The starting design is a helical minibinder of 75 residues, modelled with its first two helices and the loop between them lying against a mostly helical patch of a TNase-like domain-containing protein.

Target sequence: MSKKSLVTVMLLSCWAFAYAQGVITGLVVGVSDGDTVKVLTPEKTEIRVRLAEIDAPESKQAFGSRSKQSLSDICFGKPATLLVQDIDRYGRTVASVECDGVSAQKHQLNNGMAWVYDRYVKDRTLYVLQHSAQQGLRGLWADNDPVPPWEYRHSQKVTK

Starting binder: MSKFEEAVELILEVLEKSDPSDEEIKALASIMNVLQKNPEKGEKYLEDIKYLAEKVKKGDMSIKEAIKEFQKKLQ

Co-folded model of the target and the binder:
């Protein structure tokens, strides 16, 4: 094999390996709420990204605006790296997100701006951050009776 | 990234690979809460945190031992 053939195979293998692991990069061009961003890829495609393993207060829920602002502070206008886990029923890319090297999920949990989503969590160290924020009464944990977003969403569907 | 955030990321990276027990999770949460309330301690102990994290990564110290050692420094 010539050197050109070997280099070509190595480059293709690296690219295929990264693609197989579901890695996406881009620029954060929007923040919708405390667990959702819009990313512009180098191919100029805009994708909606849902932060994996956490659940932030809904926009109209208590702490919804604060949770959104917290995410925006670290992500808006920043380069992002996405480790893709899934595509949800709304067409959002479900991913672990780093904005300019800062983990978005860990940031939101540490500041009390989101909950660990127990149903989908894979990285149990996220509970360390949630427990720390709870003990420190940070963000939403300063509320006497904080309501999880999944319970809030359920209550909005049920009318008496 | 602040020095505190750097220290936190190092600790969480080590723990992700270790599948920590519930007791270790609670102990680490307590440590992180102290550091959050006292950011100067995070800056003061960043090198100690780096040292302990590296020892755990190499297998020279268990997570339980590293937690215990760092808790002594916080007293």
């Amino acid at each position: 094999m010539s050197k050109k053939s070997l280099v070509t195979v190595m480059l293709l293998s690296c690219w295929a390996f990264a693609y197989a692991q579901g890695v996406i990069t881009g620029l954060v061009v929007g923040v919708s709420d405390g667990d959702t961003v819009k990313v512009l890829t180098p191919e100029k495609t805009e994708i909606r990204v849902r932060l994996a393993e956490i659940d932030a207060p809904e926009s109209k829920q208590a702490f919804g605006s604060r949770s959104k602002q917290s995410l925006s502070d670290i992500c808006f206008g920043k380069p992002a790296t996405l480790l893709v886990q899934d595509i949800d029923r709304y067409g959002r890319t479900v991913a672990s997100v780093e904005c300019d090297g800062v983990s978005a999920q860990k940031h939101q949990l540490n500041n009390g701006m989101a909950w660990v989503y127990d149903r989908y969590v894979k990285d149990r160290t996220l509970y360390v951050l949630q427990h720390s924020a709870q003990q420190g009464l940070r963000g939403l944990w300063a509320d006497n009776d904080p309501v999880p977003p999944w319970e809030y969403r359920h209550s909005q569907k049920v009318t008496k | 990234m602040s020095k505190f955030e750097e220290a936190v990321e190092l600790i969480l990276e080590v723990l992700e690979k270790s599948d920590p027990s519930d007791e270790e999770i609670k102990a680490l949460a307590s440590i992180m809460n102290v550091l959050q309330k006292n950011p100067e301690k995070g800056e003061k102990y960043l090198e100690d945190i780096k040292y302990l994290a590296e020892k755990v990564k190499k297998g020279d110290m268990s997570i339980k031992e590293a937690i215990k050692e760092f808790q002594k420094k916080l007293q």

Every structure and binding outcome here comes from computation, not experiment.

The binder's Leu12, Ile25, Ala29 and Met32 gather around the target's Val128. At one end of the site, binder Asp19, Asp22 and the backbone of Pro20 hold target Arg124. At the other, binder Asn33 and Gln36 hydrogen bond to target Arg138 and Asn110, respectively. Along helix 1, Glu9 forms a salt bridge with target Lys106, and Glu16 lies near target Asp123. I'll compare each candidate with the reference, meaning the best design so far.

The first substitution is A29F, in helix 2, where the alanine rests against target Val128, His131 and Ser132. Here's my read on the prediction for A29F: probably a loss in affinity. The variant has no reliable bound pose, so I can only infer that a phenyl ring is too bulky for a spot where the two helices run so close.

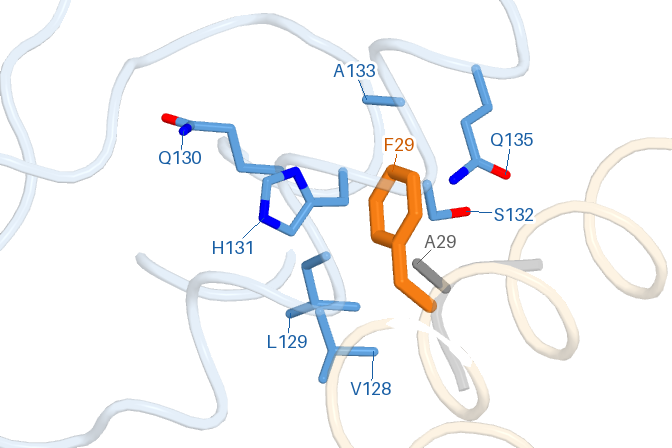
A29F laid onto the reference pose, with the old side chain gray, the new one orange and target residues, including Val128, His131 and Ser132, blue. Each close-up shows one of several predicted models, with close polar atoms joined by dashes; only those that persist from model to model count as bonds in the text.

N33Y sits one turn further along. The asparagine touches target Gln135, hydrogen bonds to Arg138 and has a backbone hydrogen bond with Ser132. For the N33Y variant, predicted binding to the target deteriorates. It cannot be placed with confidence, and my guess is that tyrosine fails to reproduce the compact amide's polar contacts.

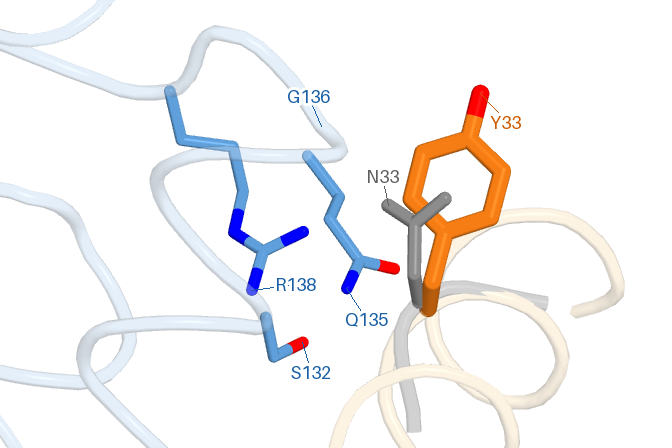
N33Y laid onto the reference pose, beside target Ser132, Gln135, Gly136 and Arg138.

A29R/Q36R replaces both the alanine facing target Val128 and the glutamine that bonds to target Asn110 and leans on Arg138. In this binder, A29R/Q36R is predicted to reduce binding. No convincing complex emerges. Crowding at position 29 and repulsion between the new Arg36 and target Arg138 are both plausible, and this pair cannot separate them.

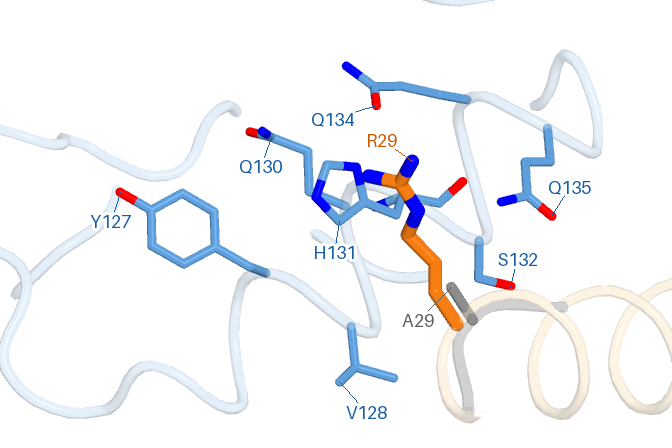
A29R laid onto the reference pose, near target Val128, His131, Ser132 and Gln135.

A29G removes the methyl group that meets target Val128, His131 and Ser132. With A29G, interaction with the target is expected to be strongly favoured, and this becomes the reference. Gly29 only grazes those residues, while binder Asn33 now settles against Ser132. Glycine usually costs a helix some stability, but here it may let helix 2 seat more closely on the target.

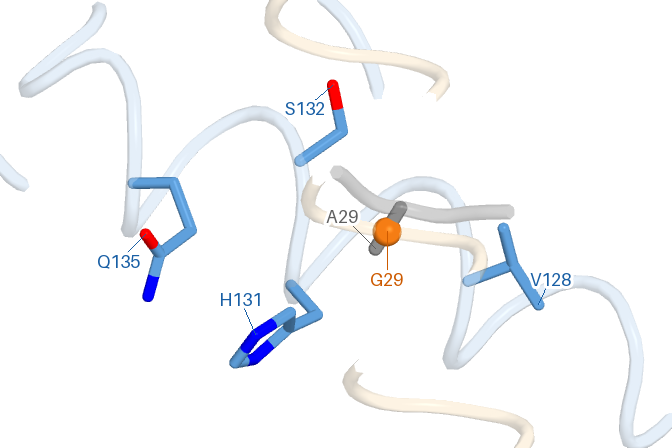
A29G opposite target Val128, His131, Ser132 and Gln135.

With Gly29 in place, I25G/Q36D changes two more helix 2 residues: the isoleucine lying on target Tyr127 and Val128, and the glutamine reaching target Asn110 and Arg138. For this variant, the modelled interface binds far worse. The pose becomes uncertain. I suspect the loss of a large hydrophobic side chain, although aspartate may also be too short to stand in for glutamine.

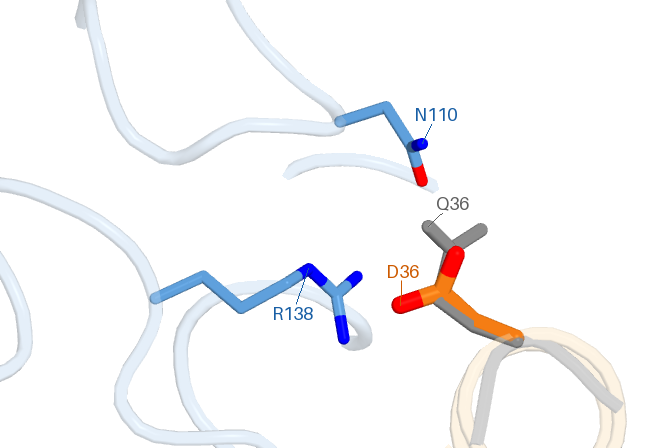
Q36D laid onto the reference pose, with target Asn110 and Arg138.

K26N alters a helix 2 lysine that lies against target His131 and shares a backbone hydrogen bond with it. My read on K26N is a probable loss in predicted affinity. Asparagine keeps both interactions and adds another hydrogen bond to His131, so the contacts don't explain the result. An extra hydrogen bond need not pay off, since polar groups give up water to form it.

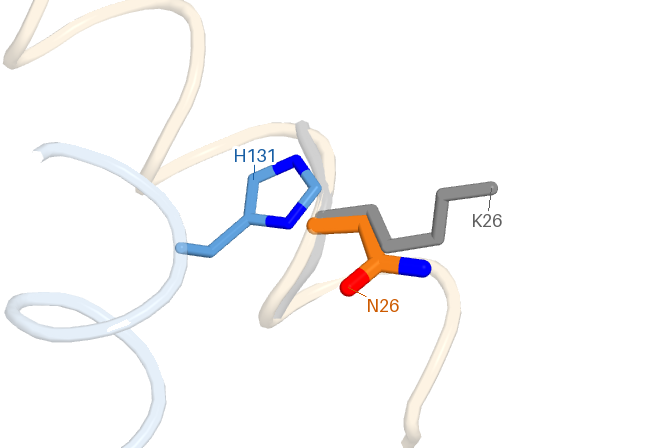
K26N next to target His131.

E16K reverses a charge on helix 1, where the glutamate only brushes target Thr125. For the E16K variant, computed binding to the target improves, so Lys16 joins Gly29 in the reference. The lysine lies against target Asp123 and forms a salt bridge with it, and binder Leu12 gains contact with target Val128. The likely reason is that an acidic spot on the target now faces a complementary charge.

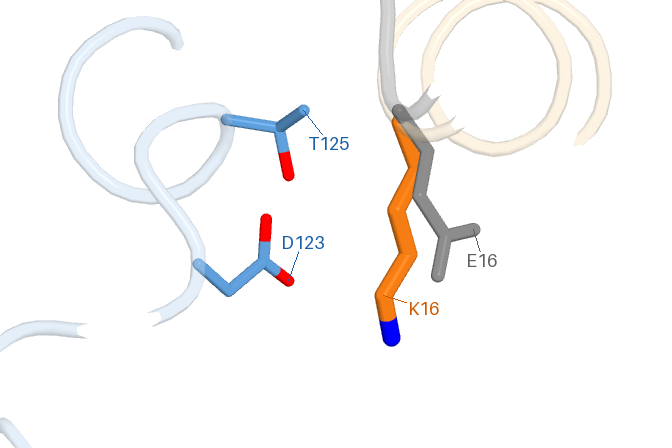
E16K with target Asp123 and Thr125.

S30Q lengthens a helix 2 residue that hardly reaches target Gln135. In this binder, S30Q does not appreciably alter predicted binding, and Ser30 stays. The glutamine does make fuller contact with Gln135, but a touch between two flexible polar side chains may be worth little.

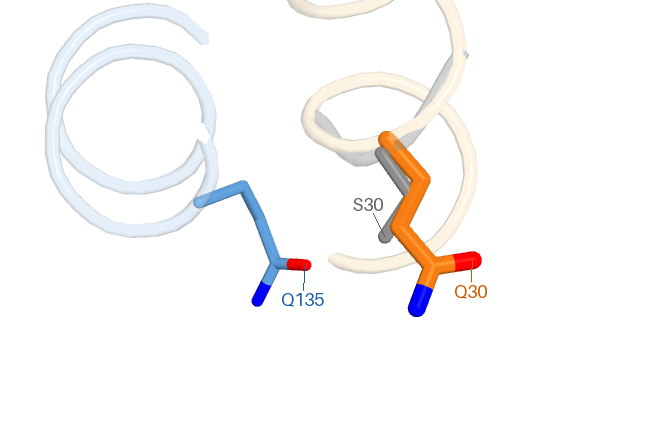
S30Q beside target Gln135.

S21E/G29Q changes a loop serine that skims target Arg124, along with the glycine opposite target Val128, His131 and Ser132. With this pair, interaction with the target is predicted to be heavily disfavoured. There is no dependable pose to inspect. Glutamate near an arginine looks reasonable on paper, so I lean toward renewed crowding at position 29, though neither substitution is tested alone.

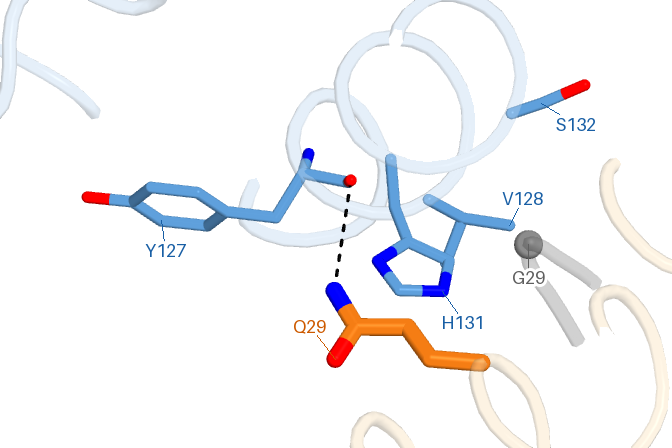
G29Q with target Tyr127, Val128, His131 and Ser132.

L15H/K26H puts a histidine on each contacting helix. Binder Leu15 sits on target Thr125 and Val128, and binder Lys26 on target His131. For the L15H/K26H variant, the interface is expected to bind much worse. No well-defined complex is predicted. A polar ring may be a poor replacement for leucine against Val128, but losing Lys26 could contribute too, as K26N suggests.

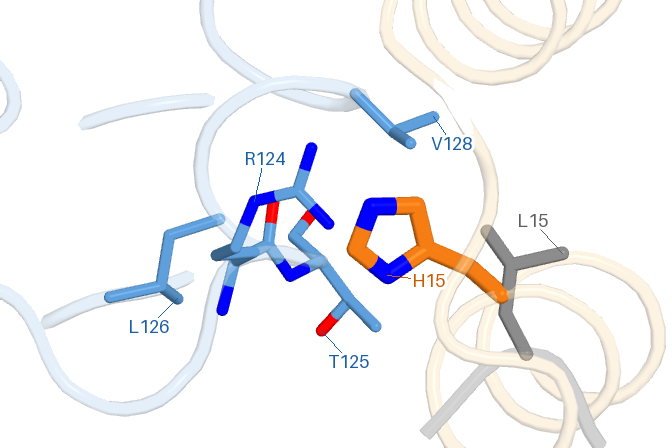
L15H laid onto the reference pose, near target Arg124, Thr125 and Val128.

G29S/M32I gives a small side chain to the glycine that grazes target Val128, His131 and Ser132, and swaps the methionine on Val128 for a branched residue. Here's my read on G29S/M32I: probably a large loss in modelled affinity. Ser29 presses on all three target residues and hydrogen bonds to the Val128 backbone, Ile32 contacts Val128 and Ser132, and binder Ser30 gains a backbone hydrogen bond with target Gln135. Meanwhile, target Arg124 loses its salt bridge to binder Asp19 and its hydrogen bond to the Pro20 backbone. The new local contacts may shift the binder at the loop's expense.

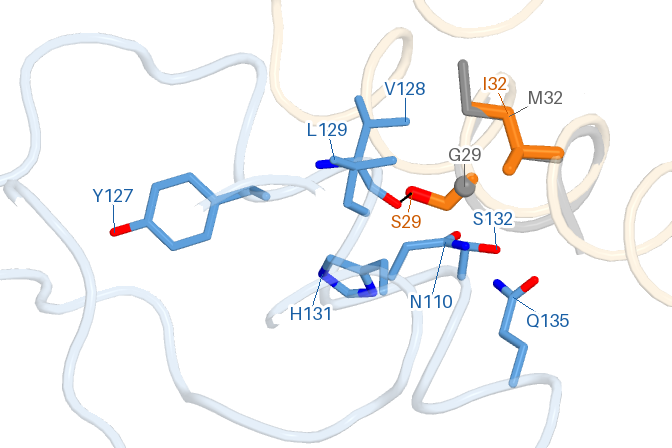
G29S/M32I facing target Val128, His131, Ser132 and Gln135.

M32V/E47S shortens that same methionine on target Val128 and replaces a helix 3 glutamate that has no lasting contact with the target. For this variant, predicted binding improves, and both substitutions enter the reference. Val32 rests on target Ser132, Ser47 still makes no steady contact, and binder Asn33 loses a hydrogen bond to the backbone of target Gly136. A compact valine may suit the close approach of helix 2, but I can't rule out an indirect contribution from E47S.

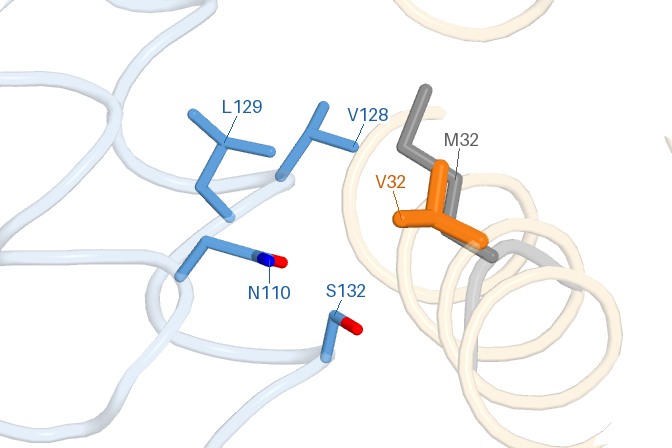
M32V among target Asn110, Val128, Leu129 and Ser132.

G29T places a branched side chain where glycine lightly touches target Val128, His131 and Ser132. In this binder, G29T reduces computed binding. Thr29 meets His131 and Ser132, and binder Val32 moves from Ser132 to Val128. Binder Glu9 and Pro20 gain packing against target Lys106 and Arg124, respectively, while Leu15 and Lys16 both come off target Thr125. Even a modest side chain here seems to change how the whole binder sits.

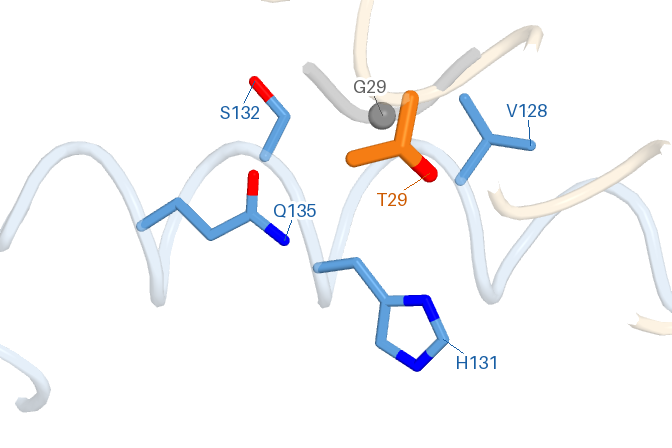
G29T opposite target Val128, His131, Ser132 and Gln135.

K16R/Q36I exchanges the lysine that pairs with target Asp123 and touches Thr125, plus the glutamine that engages target Asn110 and Arg138. With K16R/Q36I, interaction with the target is expected to be disfavoured. Arg16 preserves the lysine's contacts but brings its positive charge near target Lys106. Ile36 still leans on Arg138 but gives up the hydrogen bond to Asn110. Either change could account for the decline.

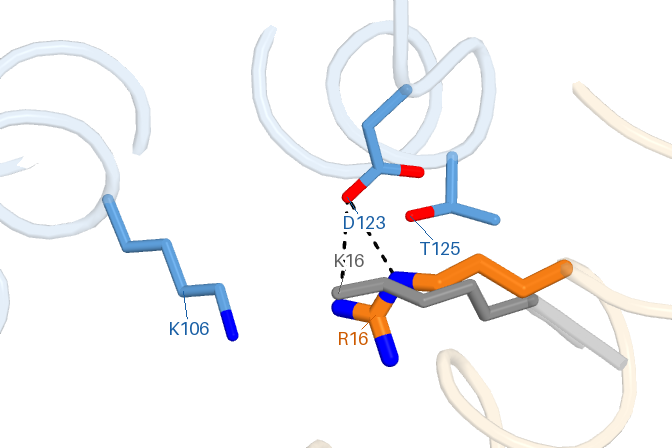
K16R with target Lys106, Asp123 and Thr125.

E9D trims a methylene from the helix 1 glutamate that pairs with target Lys106. For the E9D variant, the modelled interface binds better, and Asp9 is carried forward. The salt bridge survives, and binder Phe4 now reaches target Asn110. Perhaps the shorter side chain draws this end of helix 1 toward the target.

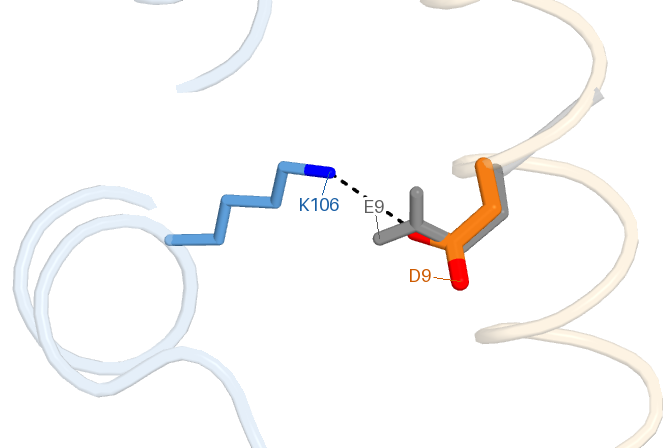
E9D beside target Lys106.

I25W enlarges the helix 2 isoleucine nestled among target Arg124, Tyr127 and Val128. My read on I25W is a steep drop in predicted affinity, so the reference stands. The variant finds no trustworthy pose. The indole is presumably too big for the space that isoleucine fills.

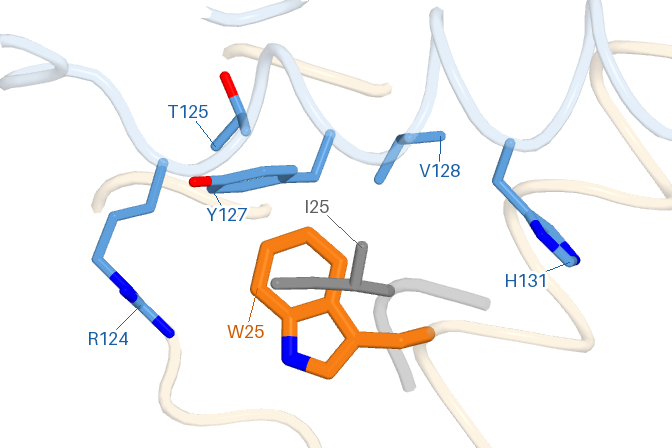
I25W laid onto the reference pose, near target Arg124, Tyr127, Val128 and His131.

The best design overall is E9D/E16K/A29G/M32V/E47S. It is predicted to bind far better than the starting design, and its interface is modelled with confidence.

Final binder: MSKFEEAVDLILEVLKKSDPSDEEIKALGSIVNVLQKNPEKGEKYLSDIKYLAEKVKKGDMSIKEAIKEFQKKLQ

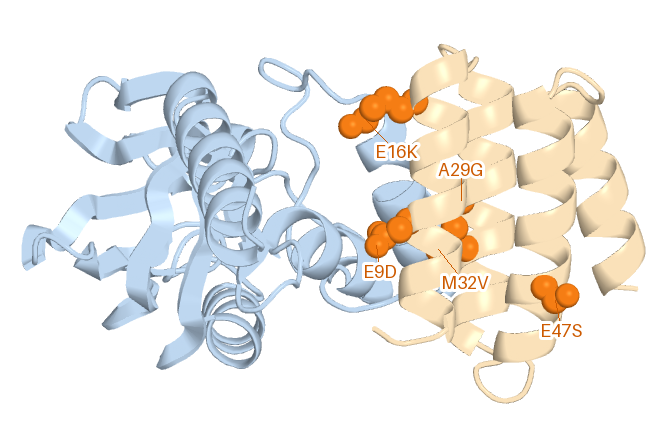
The whole final complex, with the target pale blue, the binder pale orange and the side chains that differ from the start as orange spheres.

For this target, the predictions favour a snug aliphatic centre. Binder Leu12, Leu15, Ile25 and Leu28 cover the target surface formed by Thr125, Tyr127, Val128 and Leu129, with a compact Val32 against Ser132. Binder position 29 does best with no side chain: glycine brings the one large predicted gain, and every candidate with anything bigger there fares worse, whether alone or paired. Position 25 appears to need a medium-sized hydrophobic residue.

Around that centre, they favour matched charges and well-placed amides. That means a short acid at binder position 9 for target Lys106, lysine at 16 for target Asp123, and Asp22 plus the Pro20 backbone for target Arg124. It also means keeping binder Lys26 against target His131, and binder Asn33 and Gln36 for the hydrogen bonds with target Ser132, Arg138 and Asn110.

The predictions argue against large aromatics at binder positions 25, 29 and 33 and, less firmly because those substitutions come in pairs, against replacing Leu15 or Gln36. They also give little reason to add contacts for their own sake, especially when a new side chain on helix 2 comes with a looser hold on the target's Arg124 or Thr125.